Engineer: What is the target?

Analyst: Tubby C 2 from Blautia, or possibly one domain of it. The site is formed mostly by loops that mix hydrophobic and positively charged side chains.

Engineer: The target sequence is: MKLLIKQRVFSWTDTYDVYDENGTPKYFVKGEFLSIGHKIHIYRHDTGEEVGMVREKLMTVMPRFELIVEGRTMGSIQKRFSLFKPKYEIDYNDWRVEGDFLEWDYDVRQECCPIMHIRKEPFHWGDTYVIDYACRDDELIGLLTVIAIDAANCSDGN

The starting design, a 64-residue minibinder, is: SPRLTQNIIDLAEATQRLIDYLRDVAQNGKPIDPDELDRLMNAVFDADDAVMDQIEREIEEAAQ

Here is the predicted structure of the unmutated complex.
């Protein structure tokens, strides 16, 4: 199953929709600015209920974002220092994240098992980001993972 | 606090290992090994995070 993110370029007050593979809006994502530590809220599009949050942890040298589902911290994403290409570490369910984060071509695995693959597809007025899941149960936490990686890398102009 | 003292010692030791590596590279004309530099840098950053975590905990305790 797939989720699609159609991101408009250059809005630091970013709100955007997340679509299913039929093009139907499924989630609504909203950033909260001006506090120490950013928060990114994820709502169900049909009910308006907040179902997840990505929250910046304070006082870390490298960016770290908590993955929160229904008020519970499930894990975190941390950017790792790397001389050449960005690397990220996930603290959730023995997941590992590897690939080309600058080109939006990366995947998540649990040991040898694929969890999801992230890719960018060119489009007329902007890029479409595709999250391709192996298991439907990972939909929300996988979405939070992608949002957290983007948040951790946002200062790099991507 | 003994925990904060240990965290500071751990940070100092991680920093010294990074300094020793960089000095060896510079003095002996070695090429930088990216994996080793990444490891040493991240060890320093993890140790610094541990110090900051412990400081935050001790501030919370003092507010009782």
């Amino acid at each position: 199953m797939k989720l699609l993110i159609k991101q408009r370029v250059f809005s630091w007050t970013d709100t955007y929709d997340v679509y299913d593979e039929n093009g139907t809006p499924k989630y609504f994502v909203k950033g909260e600015f001006l506090s120490i530590g950013h928060k990114i809220h994820i709502y169900r599009h049909d009910t308006g209920e907040e179902v997840g949050m990505v929250r910046e942890k304070l006082m870390t040298v490298m960016p770290r974002f908590e993955l929160i589902v229904e008020g519970r911290t499930m894990g975190s994403i941390q950017k790792r220092f790397s001389l050449f290409k960005p690397k990220y570490e996930i603290d959730y369910n023995d997941w590992r994240v590897e690939g080309d984060f600058l080109e939006w071509d990366y995947d998540v695995r649990q040991e040898c098992c694929p969890i999801m693959h992230i890719r960018k597809e060119p489009f007329h007025w902007g890029d479409t980001y595709v999250i391709d899941y192996a298991c439907r149960d990972d939909e929300l936490i996988g979405l939070l993972t992608v949002i957290a990686i983007d948040a951790a890398n946002c200062s790099d102009g991507n | 606090s003994p925990r904060l003292t240990q965290n500071i010692i751990d940070l100092a030791e991680a920093t010294q290992r990074l300094i020793d590596y960089l000095r060896d590279v510079a003095q002996n004309g070695k090429p930088i090994d990216p994996d080793e530099l990444d490891r040493l840098m991240n060890a320093v950053f993890d140790a610094d995070d541990a110090v900051m975590d412990q400081i935050e905990r001790e501030i919370e305790e003092a507010a009782q």

How do they meet?

Analyst: The binder's second helix lies across the target's Met59 to Met62 and Arg80 to Phe84. All structures and binding effects here come from computer prediction, not laboratory measurement. Each round mutates the template, meaning the best design so far, and is compared with it.

Engineer: The binder's Asp35 only grazes the target's Lys87. Is binding predicted to improve with Asp35Glu?

Analyst: No, it is about the same, so the template stands. Glu35 makes no lasting contact, and a longer acid at this fringe position seems to add nothing.

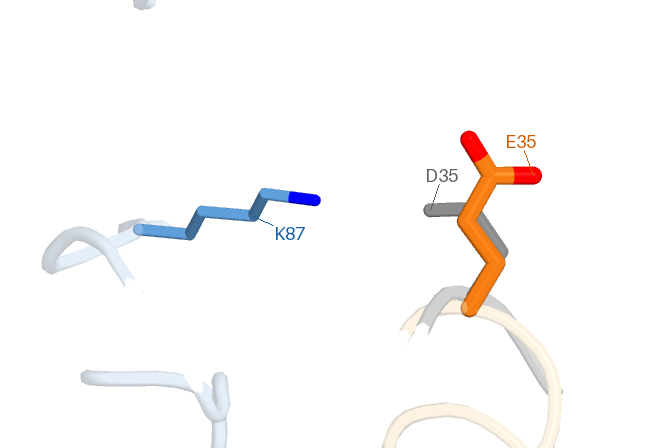
Asp35Glu near the target's Lys87, with the old side chain gray, the new one orange and target residues blue. Each close-up shows one of several predicted models, with close polar atoms joined by dashes; the description keeps to bonds found in a majority of the models.

Engineer: Leu37 touches the target's Leu83, Phe45 covers its Val61, Met62 and Phe81, Asp46 pairs with its Arg80, and Asp49 meets its Thr60 and Val61. Is Leu37Gln/Phe45Val/Asp46Val/Asp49Asn worth pursuing?

Analyst: No, predicted binding is far worse, with no reliable placement of the binder. Losing hydrophobic bulk and acidic groups together probably costs too much, though no single mutation can be blamed.

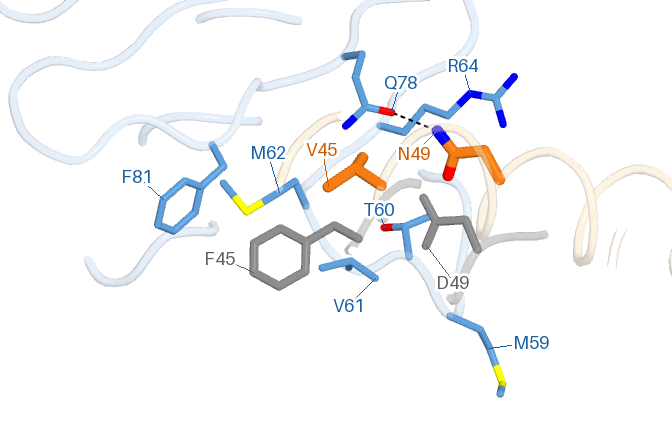
Asp49Asn and Phe45Val with the target's Thr60, Val61, Met62 and Phe81.

Engineer: Asp49 rests against the target's Thr60 and hydrogen-bonds to its Val61 backbone. Verdict on Asp49Asn alone?

Analyst: Detrimental in the prediction. Asn49 bonds to the target's Gln78 instead, while the binder's Leu37 and Asp48 lose their contacts. A carboxylate accepts hydrogen bonds more strongly than an amide, so Asp probably holds that loop better.

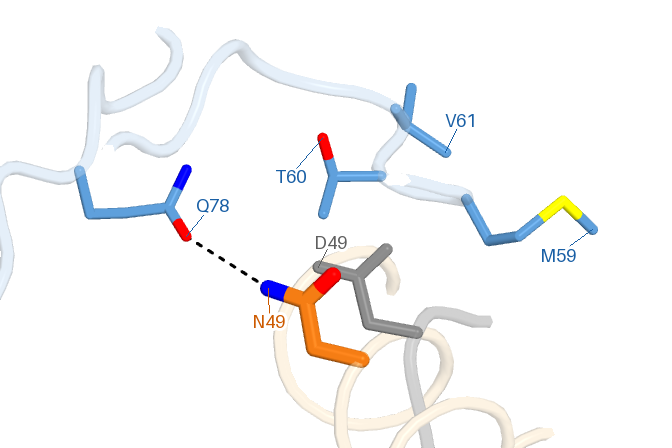
Asp49Asn with the target's Thr60, Val61 and Gln78.

Engineer: Pro34 touches the target's Leu83 and Phe84, Asp38 and Asn42 bond to its backbone at Leu83 and Phe81 respectively, and Asp46 pairs with its Arg80. Does Pro34Trp/Asp38Ile/Asn42Gln/Asp46Ser improve predicted binding?

Analyst: No, it is much worse, and the complex becomes uncertain. Ile has no side-chain hydrogen bond to offer and Ser has no charge, but the individual costs can't be separated.

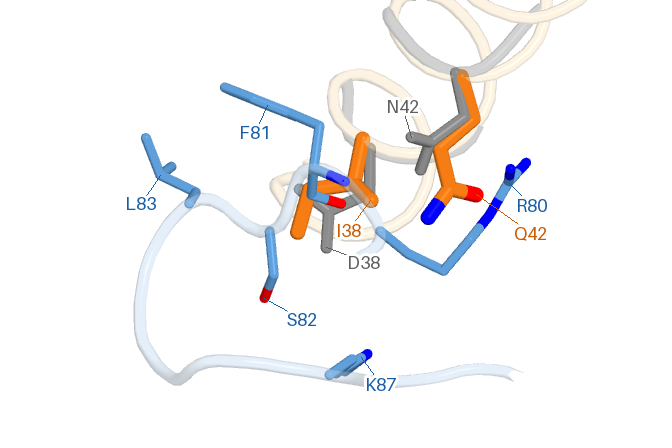
Asp38Ile and Asn42Gln, overlaid on the template's pose, with the target's Arg80, Phe81 and Leu83.

Engineer: Leu37 contacts only the target's Leu83. Is the Leu37Phe variant worth pursuing?

Analyst: Yes, it is predicted to bind better and becomes the template. Phe37 reaches both Phe81 and Leu83 on the target, and the binder's Asp38 gains a hydrogen bond to the target's Ser82. The larger ring probably covers this hydrophobic patch more fully.

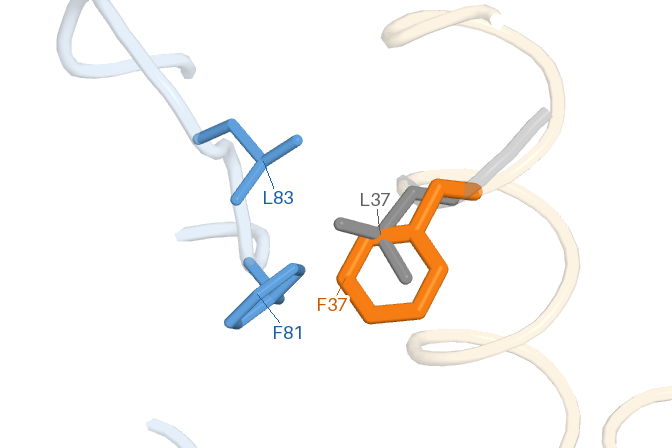
Leu37Phe with the target's Phe81 and Leu83.

Engineer: Phe37 and Phe45 share the target's Phe81, Asp38 bonds to its Ser82 and Leu83, and Asp49 to its Val61. Verdict on Phe37Ile/Asp38Met/Phe45Ile/Asp49His?

Analyst: Strongly detrimental, by prediction, with no dependable binding arrangement. The aromatic rings and the hydrogen-bonding acids go at once, and any of those losses could matter.

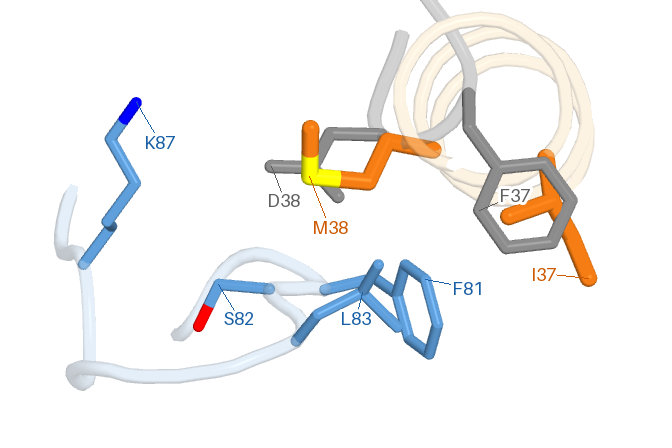
Asp38Met and Phe37Ile with the target's Phe81, Ser82 and Leu83.

Engineer: Asp38, Asn42 and Asp49 all bond to the target's backbone, and Asp48 lies against its Val61. Is binding expected to improve with Asp38Ser/Asn42Met/Asp48Asn/Asp49Asn?

Analyst: No, it is far worse, and where the binder sits is unclear. Asp49Asn already hurts alone, and disturbing the other backbone bonds may compound that.

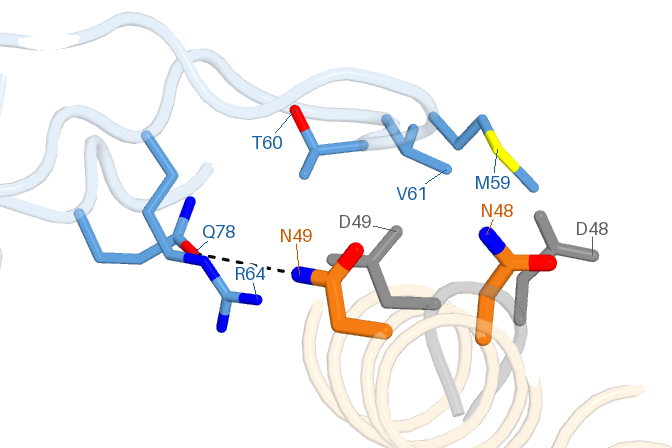
Asp49Asn and Asp48Asn with the target's Thr60, Val61 and Gln78.

Engineer: Asp38 hydrogen-bonds to the target's Ser82 and to its Leu83 backbone. Is Asp38Glu worth pursuing?

Analyst: Yes, modelled binding is better, and this is the new template. Glu38 gives up the Ser82 hydrogen bond but keeps the backbone one, nestles against the target's Phe81, Ser82 and Leu83, and forms a salt bridge with its Lys87. The extra methylene probably lets the acid reach the lysine while lying along the loop.

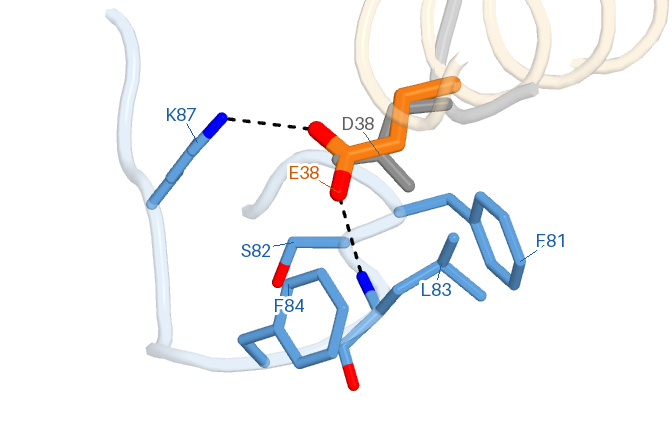
Asp38Glu with the target's Phe81, Ser82, Leu83 and Lys87.

Engineer: Back to Asp35, at the edge of the target's Lys87. Verdict on Asp35Arg?

Analyst: Predicted to be detrimental. Arg35 finds no stable partner, so contacts don't explain the loss. Since Glu is tolerated here, a positive charge near the lysine may be the problem.

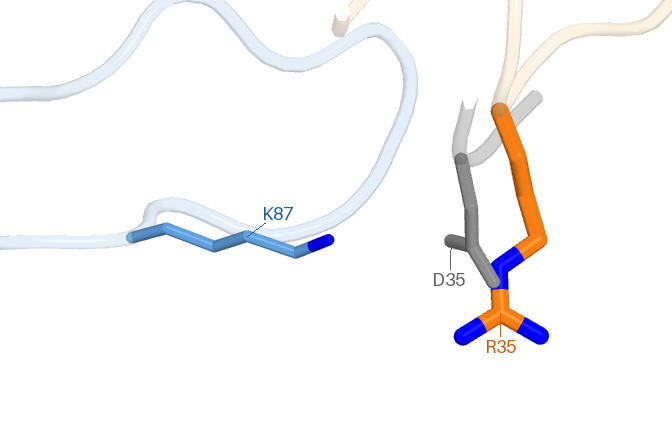
Asp35Arg near the target's Lys87.

Engineer: Asp46 forms a salt bridge with the target's Arg80. Does the binder do better with Asp46Phe?

Analyst: No, computed binding is much worse. Phe46 makes no persistent contact, and a new salt bridge from the binder's Asp53 to the target's Arg64 doesn't compensate. The charge pairing with Arg80 appears important.

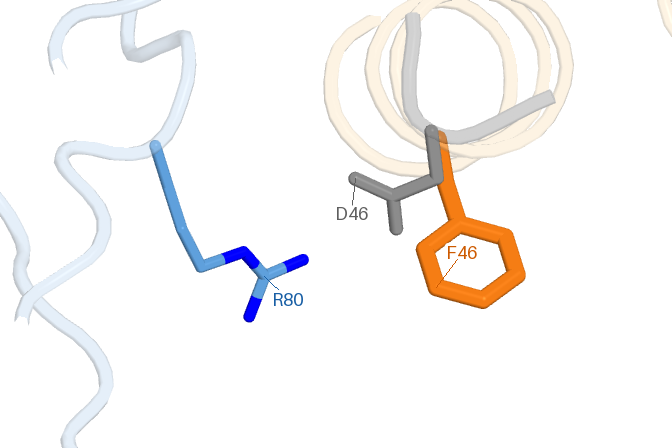
Asp46Phe with the target's Arg80.

Engineer: Asn42 sits against the target's Arg80 and Phe81 and bonds to the Phe81 backbone. Is Asn42Val worth pursuing?

Analyst: No, it is expected to bind far worse, and this mutation alone leaves the binder without a credible placement. Val's branched, nonpolar side chain cannot replace the amide's hydrogen bond, which likely helps position the helix.

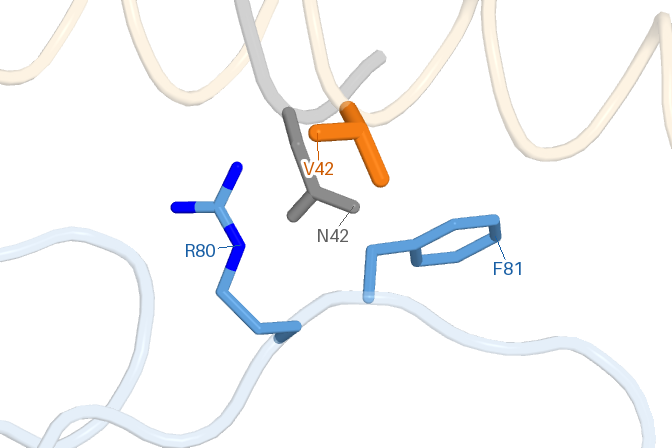
Asn42Val with the target's Arg80 and Phe81.

Engineer: Asp35 is peripheral, Phe37 covers the target's Phe81 and Leu83, Glu38 links its Leu83 and Lys87, and Met52 touches its Met59. Verdict on Asp35Glu/Phe37Leu/Glu38Trp/Met52Phe?

Analyst: Highly detrimental in the model, with no trustworthy complex. Asp35Glu is neutral alone, so suspicion falls on the others, which undo the gain at 37, remove the acid at 38 and put a rigid ring at 52.

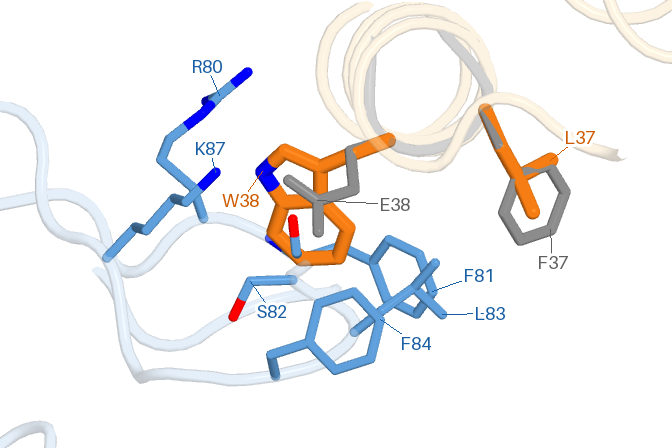
Glu38Trp and Phe37Leu, overlaid on the template's pose, with the target's Phe81, Leu83 and Lys87.

Engineer: Asp48 lies against the target's Val61 and Glu56 brushes its Lys57, while Asn7, in the first helix, and Glu58 have no regular partners. Does Asn7Pro/Asp48Leu/Glu56Thr/Glu58Asp improve predicted binding?

Analyst: Yes, it is better, and all four mutations enter the template. Leu48 keeps the Val61 contact, Thr56 skims the target's Met59, and the binder's Met52 now also touches the target's Thr60. Pro7 and Asp58 stay off the interface. Leucine plausibly suits a valine neighbor better than a charge does, but this round can't assign credit.

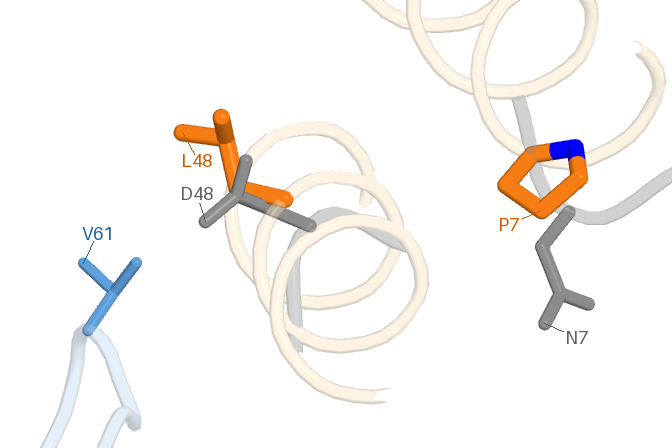
Asp48Leu and Asn7Pro, with the target's Val61.

Engineer: Phe37 spans the target's Phe81 and Leu83. Is the Phe37Glu variant worth pursuing?

Analyst: No, its predicted binding is worse. Glu37 touches only Leu83, and the binder's Met52 loses the target's Thr60. An acid seems a poor match for this greasy patch.

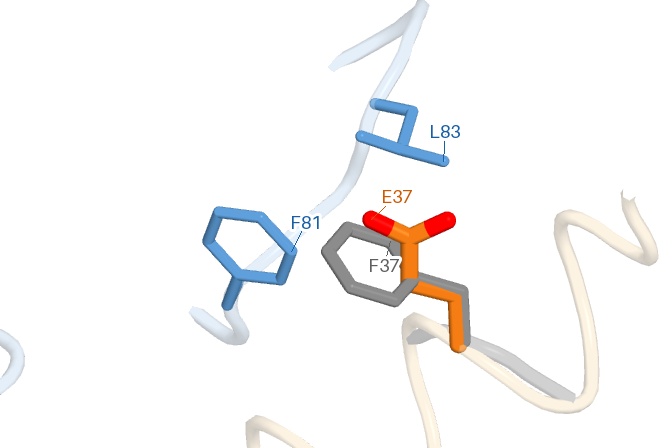
Phe37Glu with the target's Phe81 and Leu83.

Engineer: Thr5 and Arg23 have no consistent target contacts, while Phe37 and Glu38 engage the target's loop from Phe81 to Lys87. Verdict on Thr5Val/Arg23Ala/Phe37Leu/Glu38Asp?

Analyst: Very detrimental, as modelled. Val5 and Ala23 remain uninvolved. Leu37 loses the target's Phe81, and Asp38 touches its Ser82 but not Phe81, while still bonding to the Leu83 backbone and Lys87. Reversing earlier gains probably contributes, and the salt bridge alone seems insufficient, though the first-helix mutations may matter too.

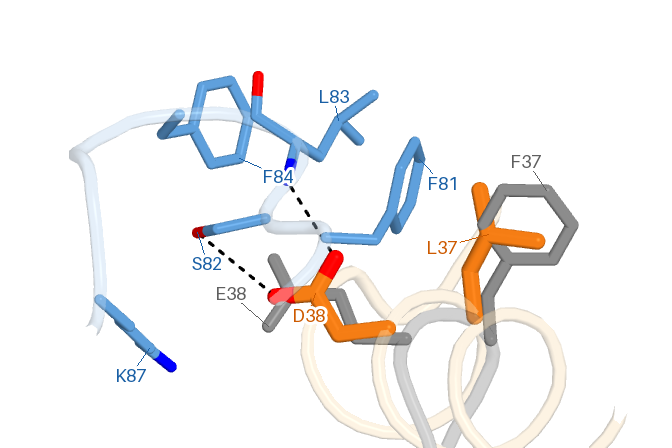
Glu38Asp and Phe37Leu with the target's Phe81, Ser82, Leu83 and Lys87.

Engineer: Asp49 still meets the target's Thr60 and the backbone of its Val61. Is binding predicted to improve with Asp49His?

Analyst: No, it is far worse. Yet His49 touches the target's Thr60, Val61 and Met62 and bonds to the backbone of the latter two, so contacts don't explain the drop. As with Asn, the missing negative charge may matter.

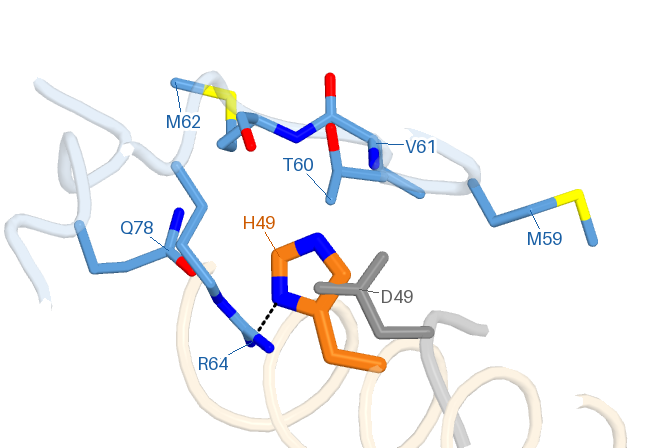
Asp49His with the target's Thr60, Val61 and Met62.

Engineer: Glu38 lies along the target's loop, bonding to its Leu83 backbone and Lys87. Is Glu38Ser worth pursuing?

Analyst: No, it is expected to bind worse. Ser38 retains only a contact with the target's Phe81. It is probably too short for the backbone bond, and it has no charge for the lysine.

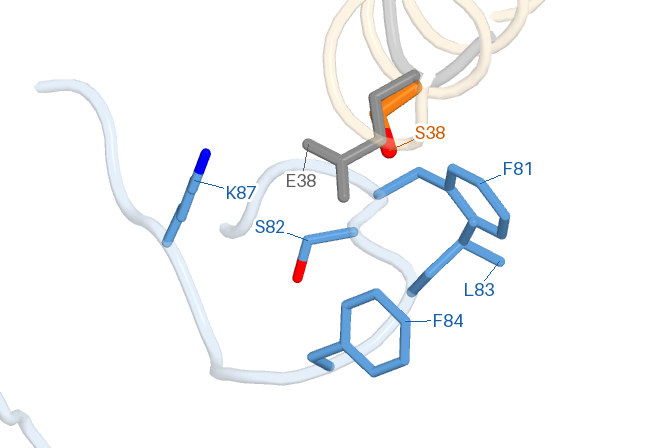
Glu38Ser with the target's Phe81, Leu83 and Lys87.

Engineer: Glu38 pairs with the target's Lys87, Asn42 bonds to its Phe81 backbone, Phe45 covers its Val61, Met62 and Phe81, and Asp53 grazes its Lys57. Verdict on Glu38Arg/Asn42His/Phe45Leu/Asp53Glu?

Analyst: Severely detrimental in the prediction, which settles on no reliable arrangement. Arg38 would bring like charge toward the lysine, and His42 and Leu45 reshape the center of the interface, but their effects are entangled.

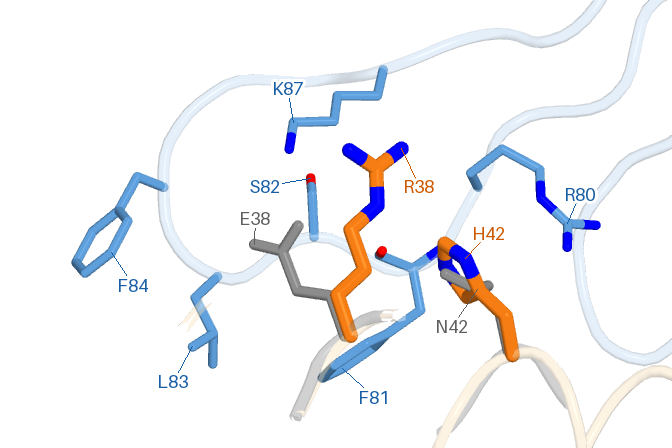
Glu38Arg and Asn42His, overlaid on the template's pose, with the target's Arg80, Phe81 and Lys87.

Engineer: Again Asp49, against the target's Thr60 and Val61. Does the binder fare better with Asp49Tyr?

Analyst: No, computed binding is much worse. Tyr49 touches the target's Thr60, Val61 and Gln78 and bonds to its Met62 backbone. The binder's Leu48 loses Val61, and although Asp53 pairs with the target's Arg64, Asp46 comes near its like-charged Glu89. The bulky ring may shift the helix, and like Asn and His it lacks the carboxylate.

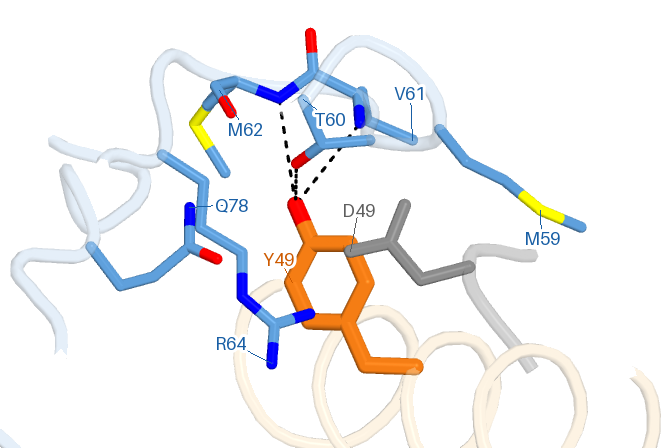
Asp49Tyr with the target's Thr60, Val61, Met62 and Gln78.

Engineer: Which design is best overall?

Analyst: The template carrying Asn7Pro/Leu37Phe/Asp38Glu/Asp48Leu/Glu56Thr/Glu58Asp. It is predicted to bind far better than the start, with a confidently modelled interface.

Its sequence is: SPRLTQPIIDLAEATQRLIDYLRDVAQNGKPIDPDEFERLMNAVFDALDAVMDQITRDIEEAAQ

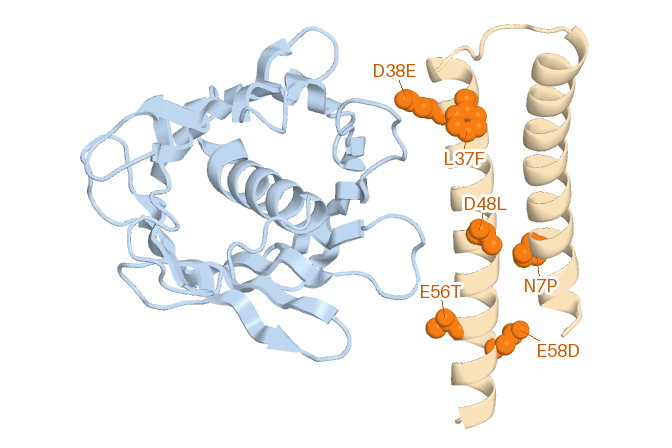
The final complex, with the target pale blue, the binder pale orange and side chains that differ from the start as orange spheres.

Engineer: So what does this target want from a binder?

Analyst: The predictions favor a helix that covers the loops' hydrophobic side chains while hydrogen-bonding to their backbone. Phe37 suits the target's Phe81 and Leu83, and Phe45 spans its Val61, Met62 and Phe81. Pro34, Met41, Leu48 and Met52 complete that face, though neither they nor Phe45 are tested singly.

Among the binder's polar positions, the predictions favor Glu38, a long acid for the target's Leu83 backbone and Lys87; Asn42, an amide for its Phe81 backbone; Asp46, an acid for its Arg80; and Asp49, a small acid for its Val61 backbone.

They disfavor an acid at 37, a short neutral side chain at 38, positive charge at 35, hydrophobic replacements at 42 or 46, and an amide or ring at 49, even one that makes extra contacts.